# Reading an antibody interface with a Pyrococcus YkgJ family protein

The target was a YkgJ family cysteine cluster protein from Pyrococcus, possibly a single domain of it: MERLLAKINLKTGELDVIDEDFRFKCIDNCGKCCIENDVPLRDEDIERIKELGYDEDYFVDFTKMVYRGSNFLGYTIKKRPFDDACVFLDPETKMCRIYENRPLACRIYPFKLVKHGDELEIYVRDVDCPGINHPEGVPV

The starting binder was an antibody Fv: VH: EVQLQQSGPELVKPGASVKMSCKASGYNFTIYYMHWVKQKPGQGLEWIGYIHDLYDYIKYNEKFKGKATLTSDKSSSTAYMELSSLTSEDSAVYYCARNYVFSYWGQGTLVTVSA VL: DIVMTQSPATLSVTPGDRVSLSCRASQSVGLALHWYRQKSHESPRLLIKYASRSASGIPSRFSGSGSGSDFTLSINSVEPEDVGVYYCQNGDTEPYTFGSGTKLEIK

Here is the predicted structure of the unmutated complex.
């Protein structure tokens, strides 16, 4: 079950923290989300990664689309056949080779943002991410 | 510009081995798969297998296990294929091709097996 | 192994004709179906990737359609330079088998 962490009023910028005990830290050399997720690529993500010198056939899986309801989110990032991990995950270091240029979906993971008028709700997804409630993590 | 330059034609005797090369330029050789494809004279295309240099990952079509051996050399950006125990059925043009969809092909290496 | 069946084996046409080449897979390949043209004494050239996506530099007269197990390559106005053998390829499941080809000839 996704858990509500906070709300932001988009007009005033006011943050209403619902889960004051929540902590998050993205663990260096983890790589779990690069293995377990189907990452949608926006057009802007594809163009940004191509500017780094990558051919789109290296990293775009044109056979696999992601939807949210009827809304098309994008084609997925390619995974390697030998470990089923994102093509950009270094299998030895578990580091993303394009971390600073990663897709939007990778930037906001494991969080989910839901807009209701002028209010933005921030959820943490019900996923197995070791950064969720990490003792050294930062609050919302 | 991406280019795949293959080694020249080979005339070899039955039972021998041959090793051919595919030299890559214009891209990062280590992160893309290199595939090999066989074409017998006047016939269609047959996938042999691929190699990934960075991950040292190799996959063969079952039909070519024991016949073909794929290797690579990062320092020269070159992929190699060795064919062993040659017979007349191995007489063909052999192509290298890059990555998941074969947008780039080498010019082919002709192997002729003749007594 | 997925068997890729192409028809017709040979297609003789007049410049300007609209033609369709058929490729059928023995089991579903989803959208992972690629088309190549091979001219005499040349390496194959990618025309259409993922059933319907044009490769870089390919004239707009080439188009592809289909999904699953039945695919079509269309040339809406054949030109003399289109002579060659056209291959479809399973890109979904190893081994990445090719069809037997359709030879396109000009009358």
């Amino acid at each position: 079950m996704e858990r509500l962490l906070a709300k932001i009023n988009l007009k005033t910028g006011e943050l209403d923290v619902i889960d004051e005990d929540f902590r998050f830290k993205c663990i260096d050399n983890c790589g779990k989300c690069c293995i377990e997720n189907d990452v949608p690529l926006r057009d802007e993500d594809i163009e940004r990664i191509k500017e780094l010198g990558y051919d789109e056939d290296y990293f775009v899986d044109f056979t696999k689309m992601v939807y949210r309801g009827s809304n098309f989110l994008g084609y997925t990032i390619k995974k390697r056949p030998f470990d089923d991990a994102c093509v950009f995950l270094d299998p030895e270091t578990k580091m993303c080779r394009i971390y600073e240029n990663r897709p939007l979906a990778c930037r906001i993971y494991p969080f989910k943002l839901v807009k209701h008028g002028d209010e933005l709700e921030i959820y943490v997804r019900d996923v197995d991410c070791p950064g969720i409630n990490h003792p050294e993590g930062v609050p919302v | 510009e991406v280019q795949l330059q293959q080694s020249g034609p080979e005339l070899v005797k039955p039972g021998a081995s041959v090793k051919m090369s595919c030299k890559a330029s214009g891209y990062n050789f280590t992160i893309y798969y290199m595939h090999w494809v066989k074409q017998k004279p006047g016939q269609g295309l047959e996938w042999i297998g691929y190699i990934h240099d960075l991950y040292d990952y190799i996959k063969y079509n079952e039909k070519f296990k024991g016949k073909a051996t794929l290797t690579s050399d990062k320092s020269s950006s070159t992929a190699y294929m060795e064919l062993s125990s040659l017979t007349s059925e191995d007489s063909a043009v052999y192509y290298c091709a890059r990555n998941y969809v074969f947008s780039y092909w080498g010019q082919g290496t002709l192997v002729t097996v003749s007594a | 192994d997925i068997v890729m069946t192409q028809s017709p084996a040979t297609l003789s046409v007049t410049p300007g004709d609209r033609v369709s080449l058929s490729c059928r897979a023995s089991q579903s390949v989803g959208l992972a179906l690629h088309w190549y043209r091979q001219k005499s004494h040349e390496s194959p050239r990618l025309l259409i990737k993922y059933a319907s996506r044009s490769a870089s530099g390919i004239p707009s007269r080439f188009s592809g359609s289909g999904s699953g197990s039945d695919f079509t390559l269309s040339i809406n106005s054949v030109e003399p330079e289109d002579v060659g053998v056209y291959y479809c390829q399973n890109g979904d499941t190893e081994p990445y088998t090719f069809g037997s080809g359709t030879k396109l000839e000009i009358k």

Residues are numbered sequentially along each chain, not by an antibody convention. All structures and changes in binding described here were computed, not measured.

The site included an acidic target stretch, Asp55, Glu56 and Asp57, flanked by Tyr54 and Tyr58. Heavy Ile31 packed against these two tyrosines, while heavy Tyr32 touched Tyr58 and hydrogen-bonded to the Asp55 backbone. Heavy Arg98 formed a salt bridge with Asp55, and light Lys49 did so with Glu56 and Asp57.

Elsewhere, heavy Tyr33, Tyr55 and Tyr57 covered target Arg80, Pro81, Phe82 and Pro91, and heavy Tyr100 lay against Lys78. Light Leu31, Tyr50 and Arg53 met target Phe62 and Thr63. The starting design served as the first lead.

## 1. Heavy H52N/Y55D

Heavy H52N/Y55D was predicted to improve binding. In CDR-H2, Tyr55 had hydrogen-bonded to target Arg80 and Arg97 and packed against Arg80, Phe82 and Pro91. Aspartate kept the Phe82 contact and formed a salt bridge with Arg80, so a small acid may suit this basic neighborhood. Heavy position 52 made no steady contact with either side chain, although an indirect contribution remained possible. Both replacements were carried forward.

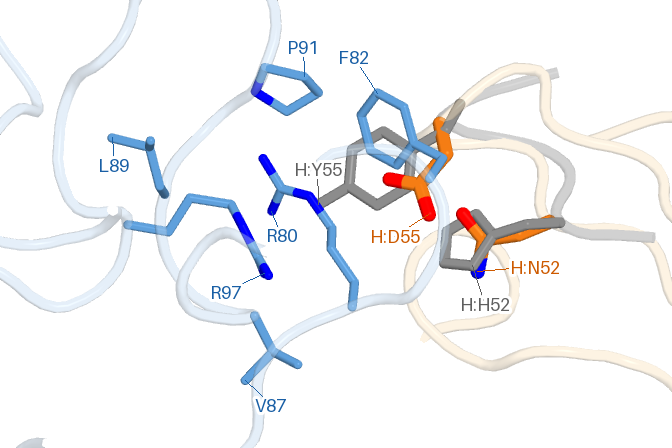
Heavy H52N/Y55D near target Arg80, Phe82, Pro91 and Arg97, with old side chains gray, new ones orange and target residues blue. Here and below, any dashes link polar atoms that lie close in one sampled model; the description keeps to bonds found in a majority of the models.

## 2. Heavy I31F/light L31V

Versus the current lead, heavy I31F/light L31V bound worse in the model. In CDR-H1, phenylalanine still packed on target Tyr54, but a hydrogen bond from its backbone replaced isoleucine's packing on Tyr58. Light Val31 touched target Thr63, as leucine had. Heavy Val101 gained target Asp57, while heavy Tyr33 lost Pro81, suggesting that the interface had shifted. The lead was kept.

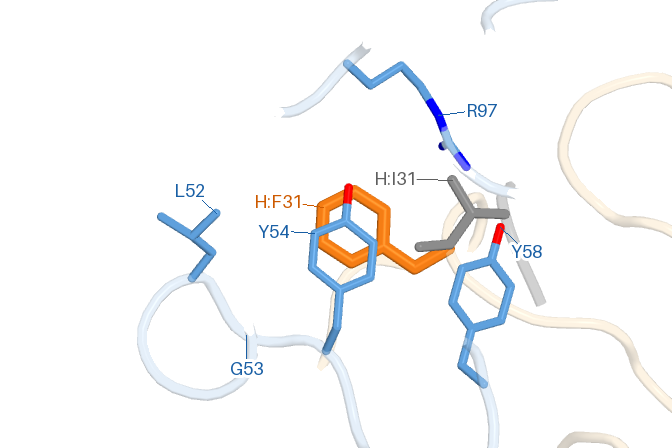
Heavy I31F beside target Tyr54 and Tyr58.

## 3. Heavy Y32S/N99R

Predicted binding after heavy Y32S/N99R moved sharply downward from the current lead. The mutant could not be placed confidently, so its contacts were unknown. Serine removed the ring that had packed on target Asp55 and Tyr58. In CDR-H3, arginine replaced an asparagine that only grazed Asp55, Asp57 and Tyr58. Its charge complemented that patch, but its length may have been hard to accommodate. Neither replacement was retained.

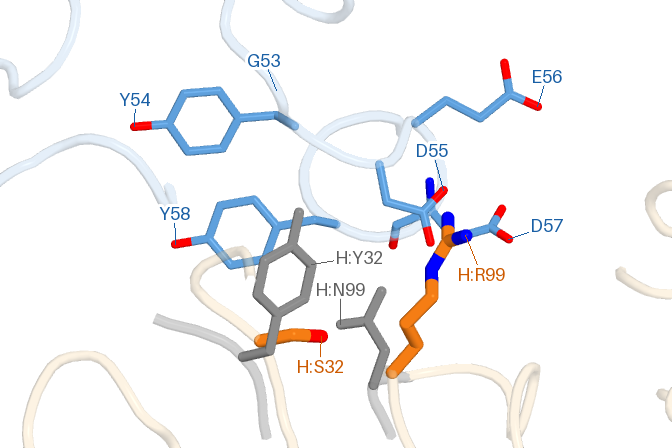
Heavy Y32S/N99R laid onto the earlier design's pose, near target Asp55, Asp57 and Tyr58.

## 4. Heavy Y32I/N99M

One would expect heavy Y32I/N99M to bind more weakly than the current lead. Heavy Ile32 still touched target Tyr58 but lost both the packing and the backbone hydrogen bond to Asp55. Heavy Met99 packed on both target residues, heavy Tyr33 reached Tyr58, and heavy Asp55 gained a salt bridge with target Arg97. These additions apparently did not make up for the tyrosine, and the lead stood.

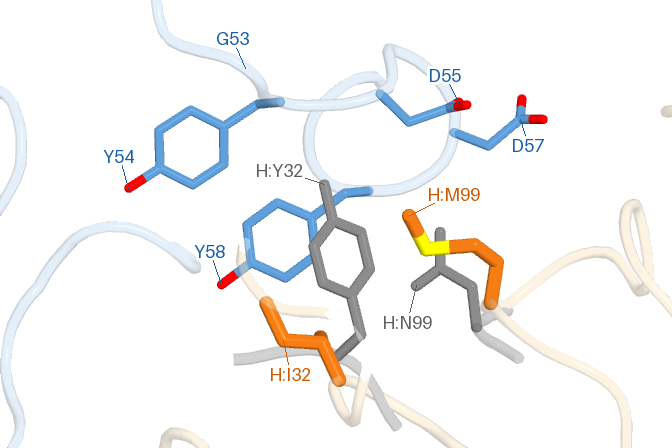
Heavy Y32I/N99M beside target Asp55, Asp57 and Tyr58.

## 5. Heavy Y32Q/Y33K

Heavy Y32Q/Y33K weakened predicted binding. Glutamine hydrogen-bonded to the backbone of target Gly53 and Asp55 and packed on Tyr54 and Tyr58, while heavy Asn99 gained contacts with Asp55 and Asp57. However, heavy position 33 traded Pro81 for Tyr58, and heavy Ile31 lost both target tyrosines. The new hydrogen bonds may have been a poor exchange for that nonpolar packing. The mutant was set aside.

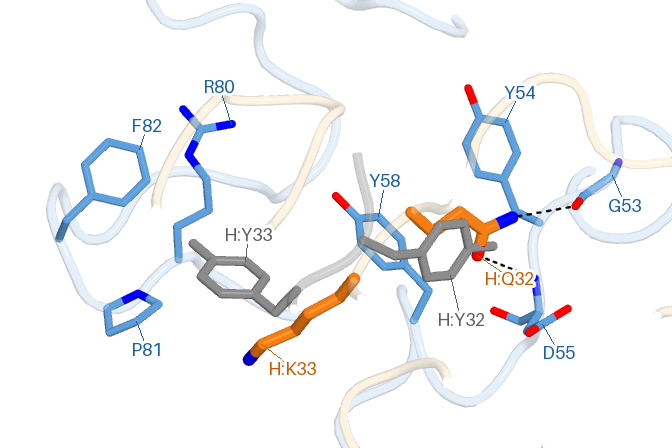
Heavy Y32Q/Y33K with target Gly53, Asp55, Tyr58 and Pro81.

## 6. Heavy Y32W/L54W

Against the current lead, heavy Y32W/L54W was computed to bind far worse. No reliable binding pose emerged. Heavy Tyr32 had rested on target Asp55 and Tyr58, and heavy Leu54 on Pro91. Tryptophan might have crowded either location, and the pair gave no way to separate them. The lead was unchanged.

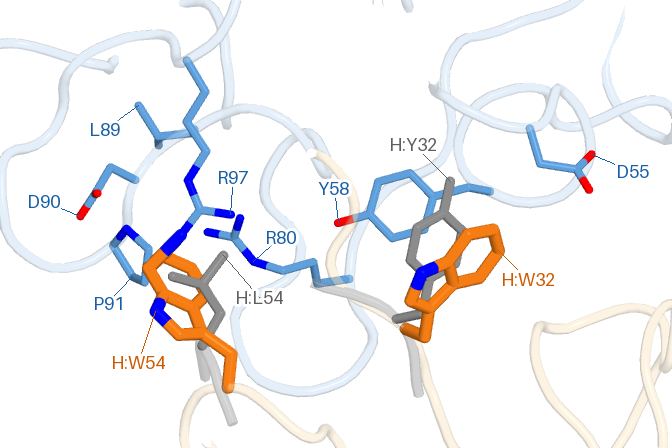
Heavy Y32W/L54W near target Asp55, Tyr58 and Pro91.

## 7. Heavy I31Y/Y57I

With heavy I31Y/Y57I, modelled binding fell far below that of the current lead. Its pose was uncertain. As with phenylalanine earlier, a ring at heavy position 31 may have fitted target Tyr54 and Tyr58 less well than isoleucine. Heavy position 57 also lost the ring that had packed on target Phe82. Both replacements were dropped.

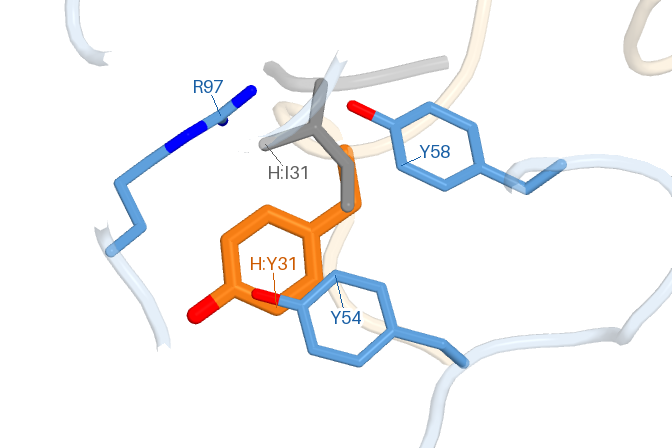
Heavy I31Y near target Tyr54, Tyr58 and Arg97.

## 8. Heavy N99D/F102Y

The heavy N99D/F102Y mutant was expected to bind more tightly than the current lead. Heavy Asp99 only brushed target Asp57 and Tyr58, and heavy position 102 had no steady contact before or after. Heavy Tyr100 even lost its packing on target Tyr58 and Lys78. The contacts did not explain the gain, particularly with an acid added near an acidic patch. This mutant became the lead.

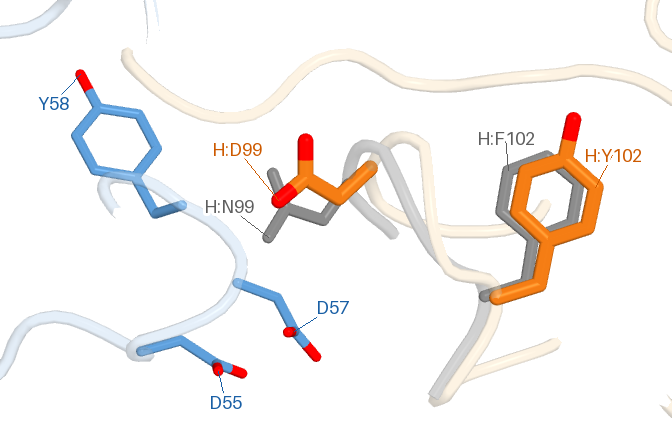
Heavy N99D/F102Y with target Asp55, Asp57 and Tyr58.

## 9. Heavy R98I/D99T

Heavy R98I/D99T greatly weakened binding in the prediction. The model found no convincing pose. Isoleucine could not reproduce the salt bridge from heavy Arg98 to target Asp55, a plausible cause, although threonine also removed the newly adopted aspartate next door. The lead kept both of its residues.

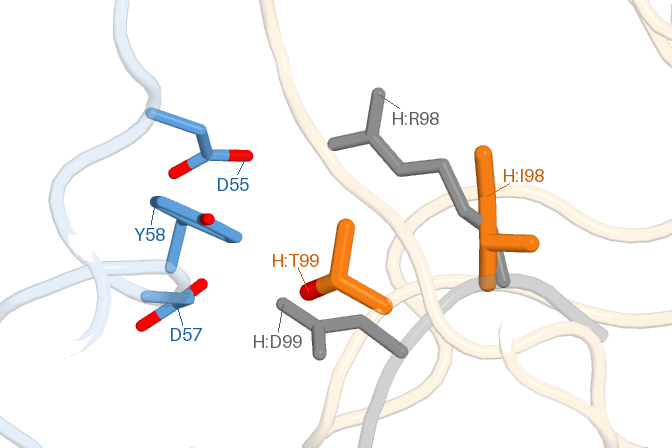
Heavy R98I/D99T near target Asp55, Asp57 and Tyr58.

## 10. Heavy I31D/light R53K

Relative to the current lead, heavy I31D/light R53K was predicted to bind much worse. Its position on the target was unresolved. Aspartate put a charge where isoleucine had offered a nonpolar surface to target Tyr54 and Tyr58. In CDR-L2, Arg53 had packed on target Phe62 and hydrogen-bonded to Tyr75, and lysine kept its charge but lacked its flat guanidinium group. Either could have mattered, and neither was adopted.

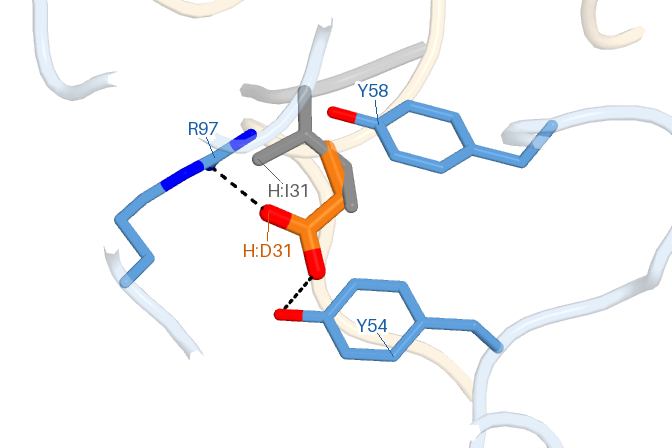
Heavy I31D near target Tyr54, Tyr58 and Arg97.

## 11. Heavy Y32F/L54I

Per the model, heavy Y32F/L54I moved binding steeply downward from the current lead. These conservative replacements left no dependable pose. Phenylalanine lacked the hydroxyl that presumably bonded to the target Asp55 backbone, and isoleucine reshaped the contact with target Pro91. Together with the earlier mutants, this suggested that heavy position 32 needed both ring and hydroxyl, though it was never changed alone. The lead remained in place.

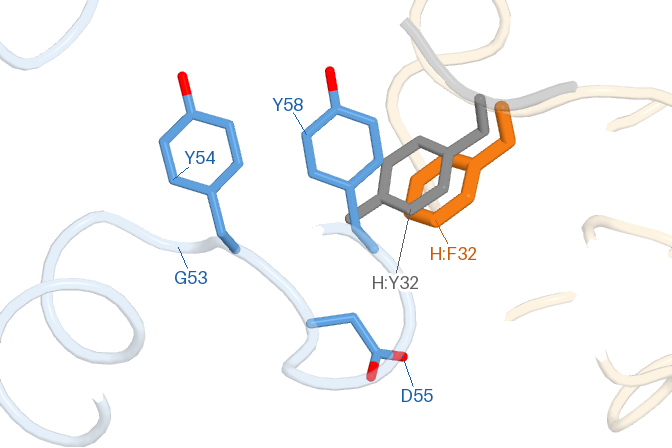
Heavy Y32F beside target Asp55 and Tyr58.

## 12. Heavy D56S/Y100F

One would expect heavy D56S/Y100F to hold the target more tightly than the current lead. Heavy Tyr100 had scarcely reached target Pro81, whereas phenylalanine packed against it. Losing the hydroxyl perhaps let the ring settle onto the nonpolar proline. Heavy position 56 had no steady contact either way, but could have acted indirectly. Both replacements joined the lead.

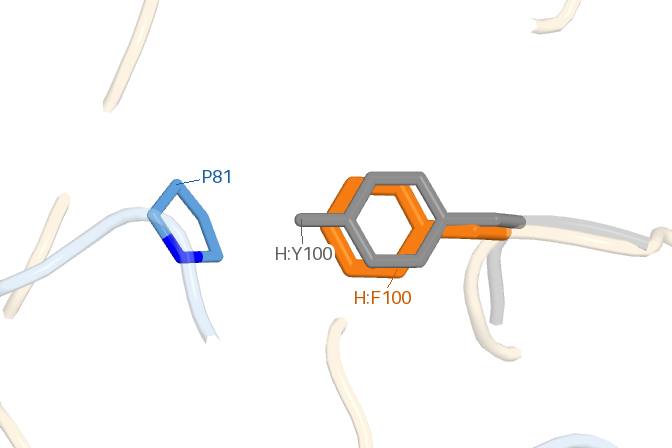
Heavy Y100F beside target Pro81.

## 13. Heavy Y50V/D55Y

Heavy Y50V/D55Y reduced predicted binding. Heavy Tyr50 had packed on target Pro81, and valine made no steady contact. Heavy Asp55 by now packed only on target Phe82, and restoring tyrosine added Arg80 and Pro91. Yet heavy Leu54 lost Pro91 and heavy Phe100 lost Pro81, so the larger residue may have gained contacts at its neighbors' expense. The lead was retained.

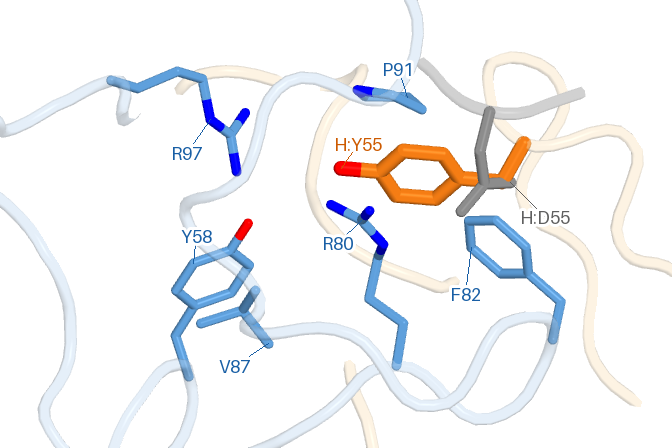
Heavy D55Y among target Arg80, Phe82 and Pro91.

## 14. Heavy D55F/F100Y

Versus the current lead, heavy D55F/F100Y bound far worse in the model. Heavy Phe55 packed on target Arg80, Phe82 and Pro91, and heavy Leu54 again lost Pro91. Heavy Tyr100 only skimmed Pro81, which heavy Tyr33 and Tyr50 also lost. Both mutants that put a ring back at heavy position 55 thus lost packing on the prolines, although each carried a second replacement. This one was also discarded.

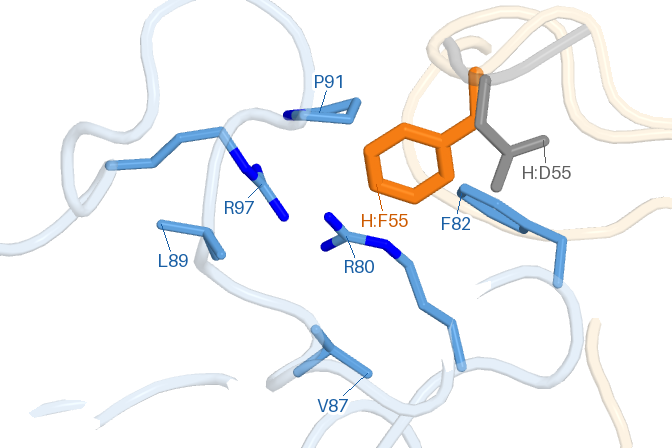
Heavy D55F among target Arg80, Phe82 and Pro91.

## What this target wants from a binder

The best design was mutant 12, carrying heavy H52N/Y55D/D56S/N99D/Y100F/F102Y and the original light chain: VH: EVQLQQSGPELVKPGASVKMSCKASGYNFTIYYMHWVKQKPGQGLEWIGYINDLDSYIKYNEKFKGKATLTSDKSSSTAYMELSSLTSEDSAVYYCARDFVYSYWGQGTLVTVSA VL: DIVMTQSPATLSVTPGDRVSLSCRASQSVGLALHWYRQKSHESPRLLIKYASRSASGIPSRFSGSGSGSDFTLSINSVEPEDVGVYYCQNGDTEPYTFGSGTKLEIK

It was predicted to bind far better than the starting design, with moderate confidence in the modelled interface.

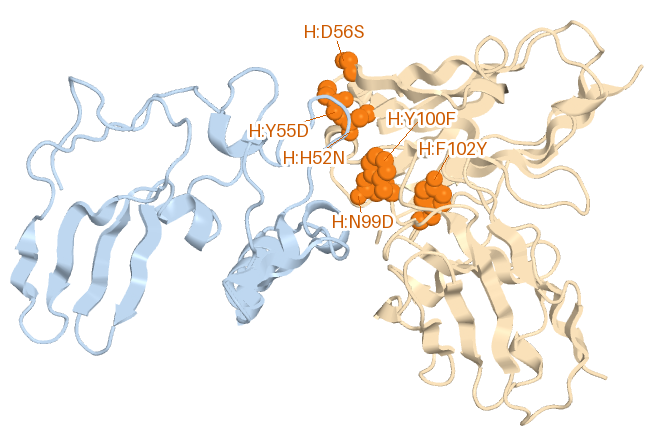
The final complex, with the target pale blue, the binder pale orange and side chains that differ from the start as orange spheres.

At the target's acidic stretch, the predictions favor positive partners, heavy Arg98 and light Lys49, alongside tyrosine at heavy position 32 and isoleucine at heavy position 31 for the flanking rings. Around target Pro81 and Phe82, they favor aromatic packing from heavy Tyr33, Tyr50, Tyr57 and Phe100. Heavy Leu54 covered Pro91 beside the small heavy Asp55, whose early salt bridge did not persist. Light Leu31, Tyr50 and Arg53 maintained the contacts with target Phe62 and Thr63. Heavy Asn52, Ser56, Asp99 and Tyr102 accompanied predicted gains without a clear contact role.

The predictions argue against replacing heavy Tyr32 or Arg98, putting a ring or an acid at heavy position 31, returning a ring to heavy position 55, or giving up packing on Pro81. Because every mutant carried two replacements, these preferences remain inferences about the individual positions.